The target is the CRISPR-associated endoribonuclease Cas2, or one domain of it, from an unclassified Cenarchaeum. The site is a mostly helical surface mixing hydrophobic and acidic side chains, and the binder is a nanobody, numbered sequentially along its chain. All structures and binding outcomes here are computed; none has been measured.

Target: MRNRYIVCYDVADPKRLHKTYKKMNGYGDPVQYSVFQCELSDMELLYMQDDLNGILNLQEDRVLIVNTGPSGNDISKHISTIGAPLKSRGDSAIII

Starting nanobody: QVQLQESGGGLVQPGGSLRLSCAASGSISRLRGIGWYRQAPGKQREQVATILKSGSTYYADSVKGRFTISRDNAKNTVYLQMNSLKPEDTAVYYCNAESGEGIRITSESWGQGTQVTVSS

Co-folded model of the target and the binder:
Amino acid sequence: MRNRYIVCYDVADPKRLHKTYKKMNGYGDPVQYSVFQCELSDMELLYMQDDLNGILNLQEDRVLIVNTGPSGNDISKHISTIGAPLKSRGDSAIII
Amino acid sequence: QVQLQESGGGLVQPGGSLRLSCAASGSISRLRGIGWYRQAPGKQREQVATILKSGSTYYADSVKGRFTISRDNAKNTVYLQMNSLKPEDTAVYYCNAESGEGIRITSESWGQGTQVTVSS
């Protein structure tokens, strides 16, 4: 079973920020700068957290991980946007 | 792809202890996860304990505080110390090793399994 997660990070160092961005592209799709949508199993979530712990400075950096429920859930009624549409990777729009 | 061989299973009374070993044919230090799953008759295989690349550990709720996973990278071996065993722990225990990047699995290995039976 996979859940959909919104992952937001605030990384102080530019080199760590770049590494975090590259790592997150292996787990999900960018929605906007420093925000990713990920569809992960429980084990994939653990792998992601382990990878990030190896990159981050835990005194200066922070990551918010929001579990939005099973990947099949329609959460669009809880999402509002202002301005340009959310980023898309590939053929379909990303739904947070 | 590493090959995995479990050992240490057996028959034990409730409250007893067992230590399982999983010997790998190659280096385990670069695996993103290695650990234990179990399958009881008529049930789905479930994750029990995993040691991650960093050395951090994960346990299923049903075994927290009773089971301890550890590894010896020099011996390419992972251990599962099982204490305070219950009849519900009766299952075939499988060692599993995984390599990958992100959500991509690049290799996965399973052992043949070792039987653990907790009965009076």
């Amino acid at each position: 079973m996979r859940n959909r997660y919104i992952v937001c990070y605030d990384v102080a160092d530019p080199k760590r920020l770049h590494k975090t961005y590259k790592k997150m592209n292996g787990y999900g799709d960018p929605v906007q700068y420093s925000v990713f949508q990920c569809e992960l199993s429980d084990m994939e979530l653990l792998y992601m957290q382990d990878d990030l712990n190896g990159i981050l400075n835990l005194q200066e950096d922070r990551v918010l991980i929001v579990n939005t429920g099973p990947s099949g859930n329609d959460i669009s009624k809880h999402i509002s946007t202002i301005g340009a549409p959310l980023k898309s990777r590939g053929d379909s729009a990303i739904i947070i | 792809q590493v090959q995995l061989q479990e050992s240490g299973g057996g028959l034990v009374q409730p409250g007893g202890s067992l230590r399982l070993s999983c010997a790998a044919s190659g280096s385990i230090s670069r695996l993103r996860g290695i650990g234990w799953y179990r399958q009881a008759p008529g049930k789905q295989r479930e994750q029990v304990a995993t040691i991650l690349k960093s050395g951090s550990t994960y346990y299923a709720d049903s075994v927290k505080g009773r089971f301890t996973i550890s590894r010896d990278n020099a011996k390419n071996t992972v251990y599962l110390q099982m204490n305070s065993l219950k009849p519900e722990d009766t299952a075939v225990y499988y060692c599993n090793a995984e390599s990958g990047e992100g959500i991509r699995i690049t290799s996965e290995s399973w052992g043949q399994g070792t039987q653990v039976t907790v009965s009076s």

Each candidate is built on the best design so far and compared with it.

The nanobody's L52, in CDR2, rests against the target's L46, Y47 and D50. What does L52Y do?

Result: It is predicted to weaken binding greatly, and no reliable binding pose emerges. Tyrosine's rigid ring may be too bulky for the space leucine fills.

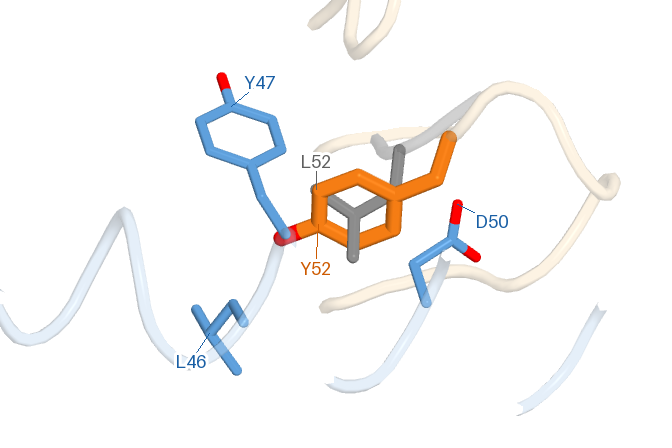
L52Y beside target L46, Y47 and D50, with the old side chain gray, the new one orange and target residues blue. The close-ups each come from a single predicted structure, whose polar contacts are dashed; the discussion ignores those that don't recur across predictions.

In CDR3, I103 makes a backbone-to-backbone hydrogen bond with target G26 and leans on Y27 and E44. How does I103L fare together with L52E?

Result: The pair comes out far behind in the prediction, with no dependable pose. A negative charge beside target D50 is a plausible cause, though neither mutation is isolated.

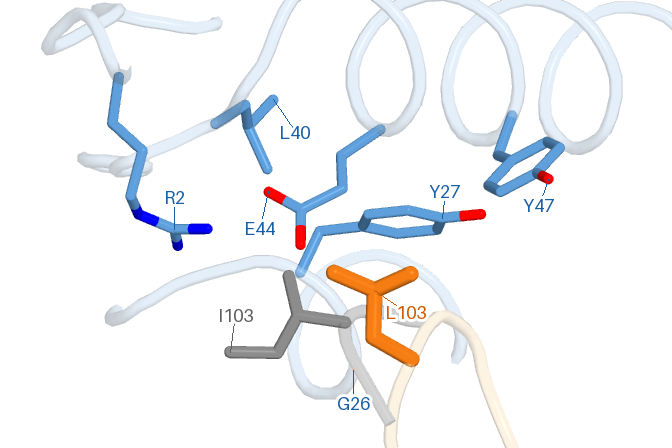
I103L near target G26, Y27 and E44.

In CDR1, R32 lies against target Y47, which G33 only grazes. What about R32G with G33V?

Result: The modelled interaction gets much weaker, and the nanobody's placement is uncertain. Losing arginine's packing could matter, as could crowding from valine.

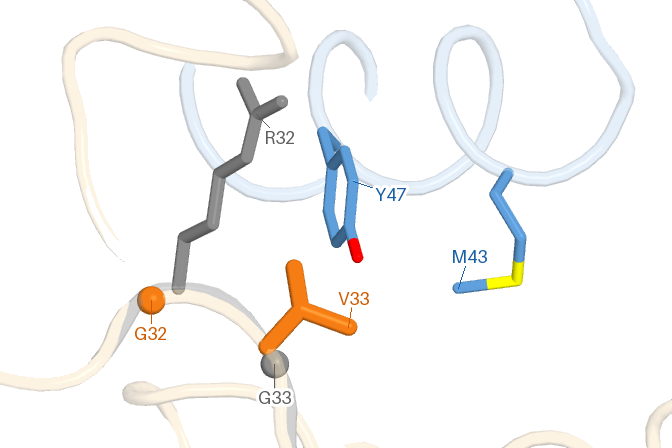
R32G and G33V, laid onto the earlier design's pose, near target M43 and Y47.

The nanobody's T50 contacts target M43. What happens when T50Y is paired with G33W, at the glycine near Y47?

Result: This is expected to reduce affinity sharply, and it gives no trustworthy pose. Two large rings may overfill the space.

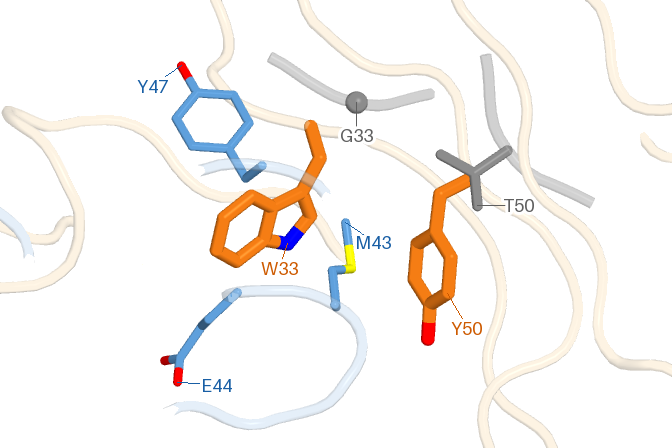
G33W and T50Y near target M43, E44 and Y47.

How do R32Y and T50N do, replacing the side chains on target Y47 and M43?

Result: The candidate falls far behind in the prediction, without a settled pose to show which mutation is responsible.

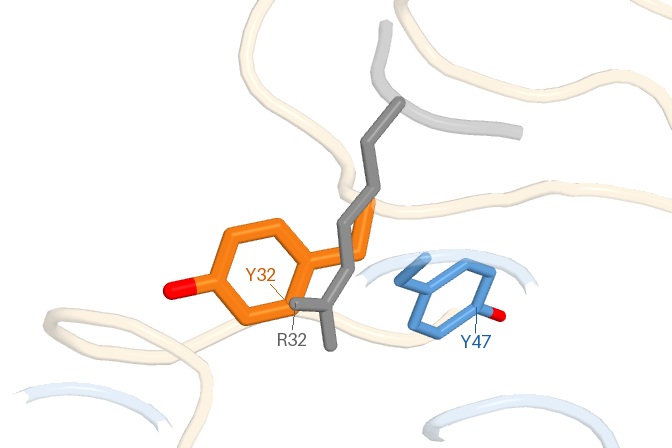
R32Y beside target Y47.

What about G33A alone, at the glycine that skims target Y47?

Result: It is predicted to strengthen binding and becomes the best design so far. A33 now packs against Y47, suggesting that its methyl group fills a small gap.

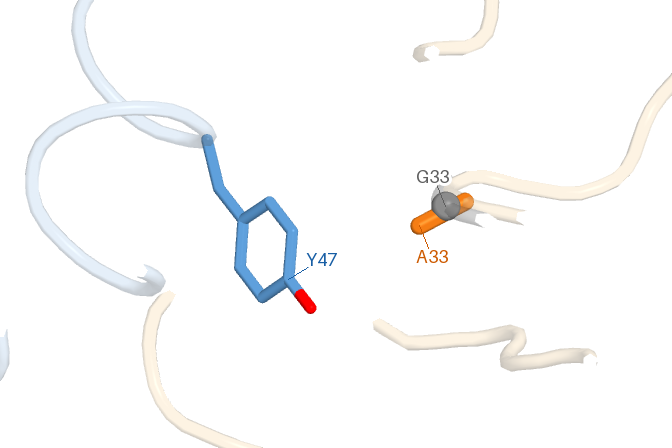
G33A beside target Y47.

The nanobody's K53 only brushes target D50. What does K53L change?

Result: Predicted affinity is about the same, and the mutation is not kept. Leucine makes no lasting target contact, while the nanobody's S56 gains a hydrogen bond to D50. The lysine side chain seems to contribute little.

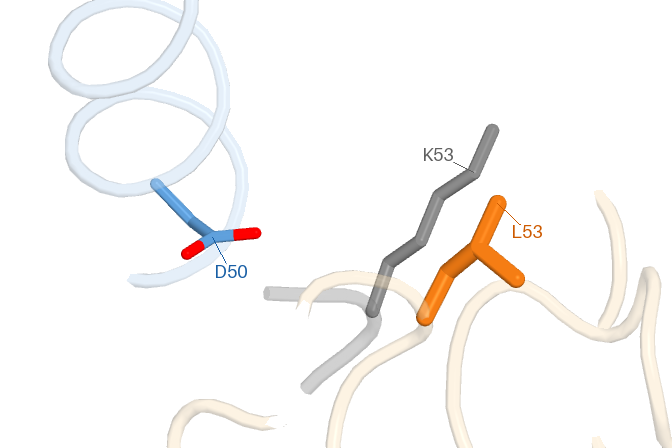
K53L near target D50.

In CDR3, E98 packs against and hydrogen-bonds to target Y47, while I103 bonds to G26. What follows from E98T with I103P?

Result: The candidate is predicted to bind far more weakly. T98 scarcely reaches Y47, and proline, lacking a backbone NH, keeps the packing but loses the bond to G26. These losses probably outweigh R32's new hydrogen bonds to target Y27 and Y47 and its salt bridge with D50.

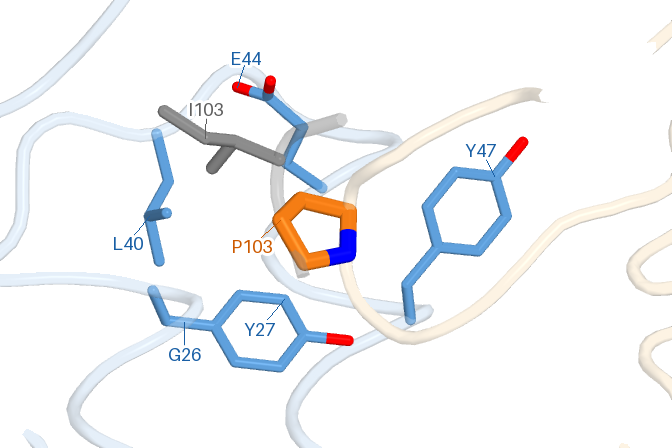
I103P near target G26, Y27 and E44.

In CDR2, S54 hydrogen-bonds to target D50, and Y58 sits on M43 and L46. How do S54Y and Y58R fare?

Result: The pair is expected to enhance affinity, and both are carried forward. Y54 lies across target D50, D51 and G54, while its backbone and those of the nanobody's K53 and G55 hydrogen-bond to D50. R58 keeps the old contacts, and S56 reaches L46.

The added CDR2 contact may be the reason, though A33 and E98 stop packing on target Y47 and framework residue Q47 leaves M43.

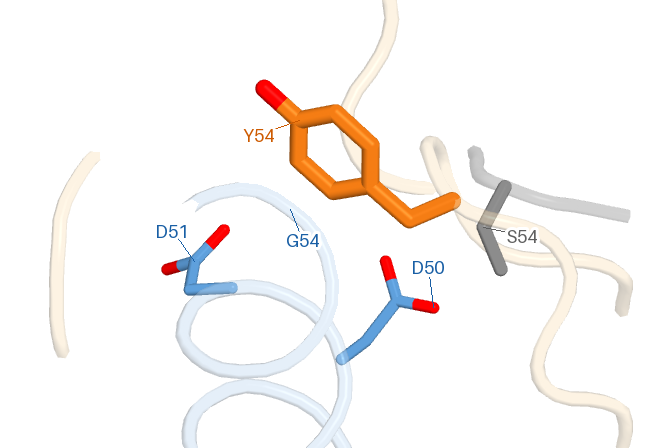
S54Y near target D50, D51 and G54.

L52 still touches target L46, Y47 and D50, and R58 touches M43 and L46. What about L52N with R58Y?

Result: The modelled interaction gets far weaker, with no convincing pose. Tyrosine worked at 58 in earlier designs, so suspicion falls on the polar asparagine replacing a hydrophobic leucine.

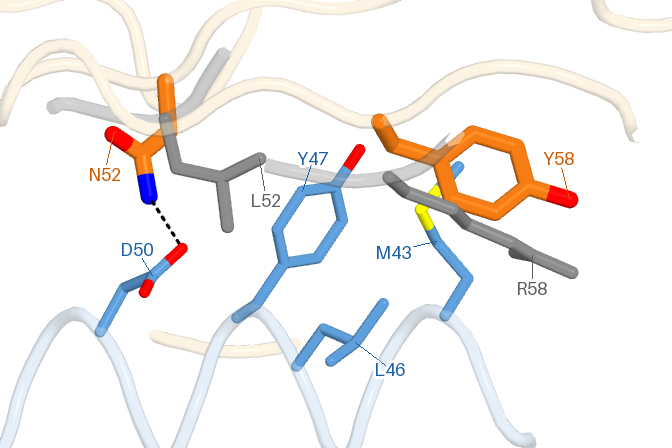
L52N and R58Y near target M43, L46, Y47 and D50.

A33 now makes only glancing contact with target Y47, and T50 still meets M43. What do A33G and T50M do?

Result: They come out ahead in the prediction, giving a new best design so far. The restored glycine has no stable target contact, M50 packs on M43, and L52 now reaches M43 too. Flexible methionine may complete a hydrophobic cluster, though its effect is not separated from that of A33G.

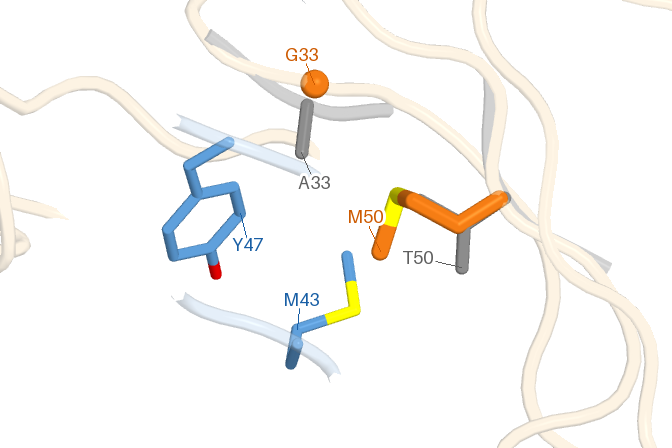
T50M and A33G near target M43 and Y47.

Y54 covers target D50, D51 and G54, and I103 sits by G26, Y27 and E44. What happens with Y54S and I103L?

Result: The candidate is predicted to bind more weakly. L103 retains isoleucine's contacts, while S54 hydrogen-bonds to D50 but loses the ring's packing. The nanobody's L52, G55 and S56 also lose contact with M43, D50 and L46, respectively, which hints that the ring helps seat CDR2.

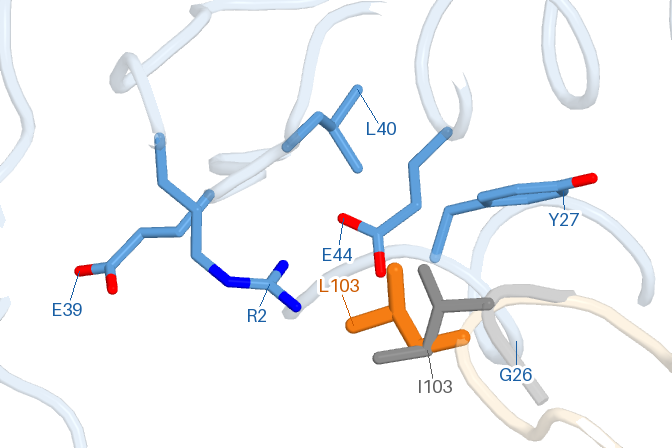
I103L near target G26, Y27 and E44.

At the same two positions, what about Y54W and I103V?

Result: Predicted binding is essentially unchanged, and neither is kept. W54 packs on target D50 and G54, though not D51, and V103 preserves isoleucine's contacts. Both positions appear to allow some variation in size.

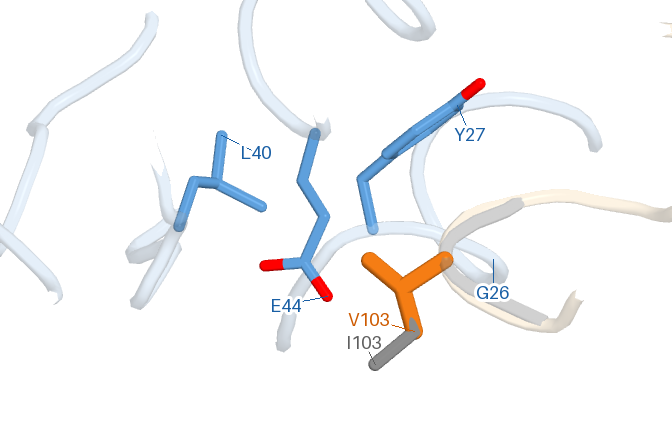
I103V near target G26, Y27, L40 and E44.

The backbone of the nanobody's G55 hydrogen-bonds to target D50. How does G55L fare with I103V, at the contact with G26, Y27 and E44?

Result: The prediction is about level, so the best design so far stands. Both positions keep their contacts, probably in part because their hydrogen bonds use the backbone.

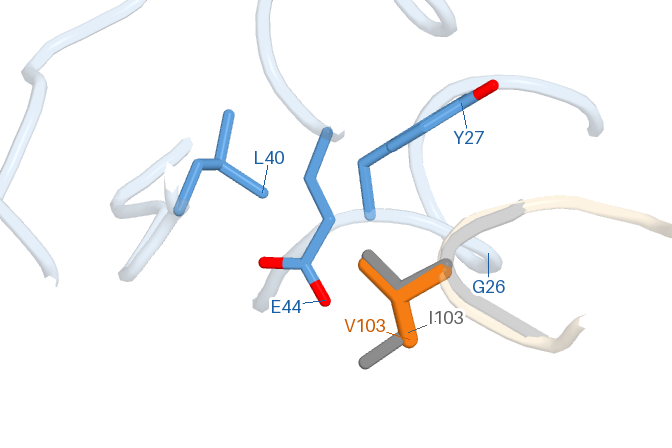
I103V beside target G26, Y27 and E44.

L52 now spans target M43, L46, Y47 and D50, while S56 packs on L46 and D50 and hydrogen-bonds to D50. What do L52F and S56G do?

Result: They are expected to reduce affinity and are dropped. F52 touches the same residues, but G56 retains only the backbone bond, and the nanobody's E101 moves near the like-charged target D51. The lost hydroxyl, the bulkier ring or that repulsion could each contribute.

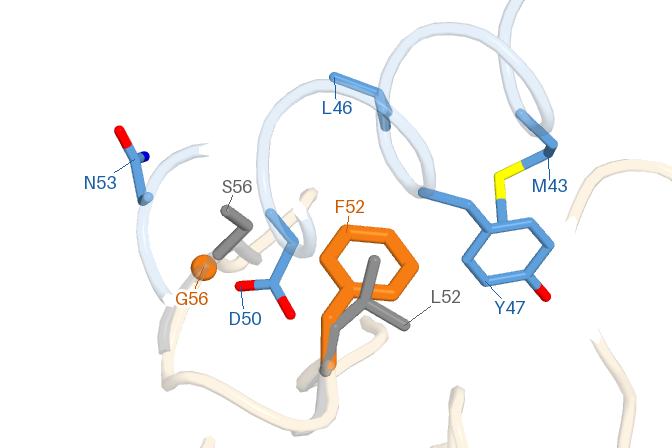
L52F and S56G near target M43, L46, Y47, D50 and N53.

Y54 rests on target D50, D51 and G54, and T57 just grazes L46. What about Y54F with T57V?

Result: The modelled interaction is about as strong as before, and neither is adopted. Both keep their contacts, suggesting that tyrosine's hydroxyl is dispensable at 54.

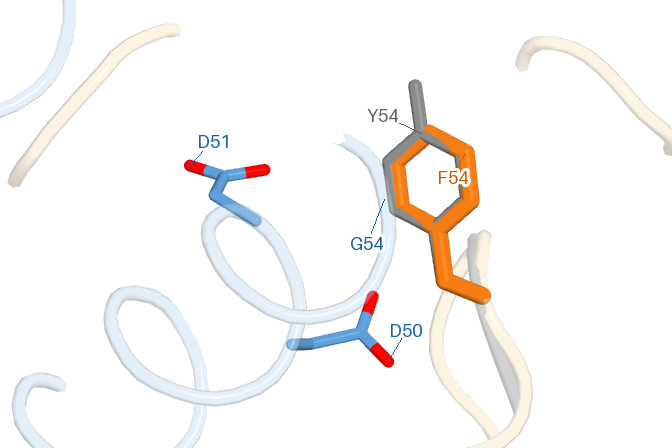
Y54F near target D50, D51 and G54.

The best design overall carries T50M, S54Y and Y58R. It has a confidently modelled interface and is predicted to bind far more tightly than the starting nanobody.

Final nanobody: QVQLQESGGGLVQPGGSLRLSCAASGSISRLRGIGWYRQAPGKQREQVAMILKYGSTRYADSVKGRFTISRDNAKNTVYLQMNSLKPEDTAVYYCNAESGEGIRITSESWGQGTQVTVSS

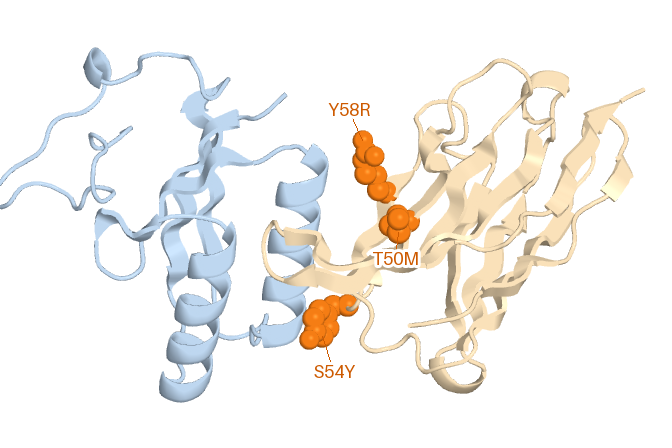
The final complex, with the target pale blue, the nanobody pale orange and side chains that differ from the start as orange spheres.

For this target, the predictions favor hydrophobic cover over M43, L46 and Y47, with leucine at nanobody position 52, methionine at 50 and the long arginines at 32 and 58 alongside. They favor surrounding target D50 with hydrogen bonds from the backbone of nanobody residues 53 to 56 and from the S56 hydroxyl. Position 54 suits an aromatic ring, whether tyrosine, phenylalanine or tryptophan.

In CDR3, the favored arrangement has E98 bonding to target Y47, E101 forming a salt bridge with K23, and isoleucine or valine at 103 holding the backbone bond to G26. The clearest thing to avoid is replacing L52, since every aromatic, polar or charged substitute tried belongs to a weaker prediction. Anything larger than alanine at 33, proline at 103 and glycine at 56 also look risky, though each was tried only alongside another mutation.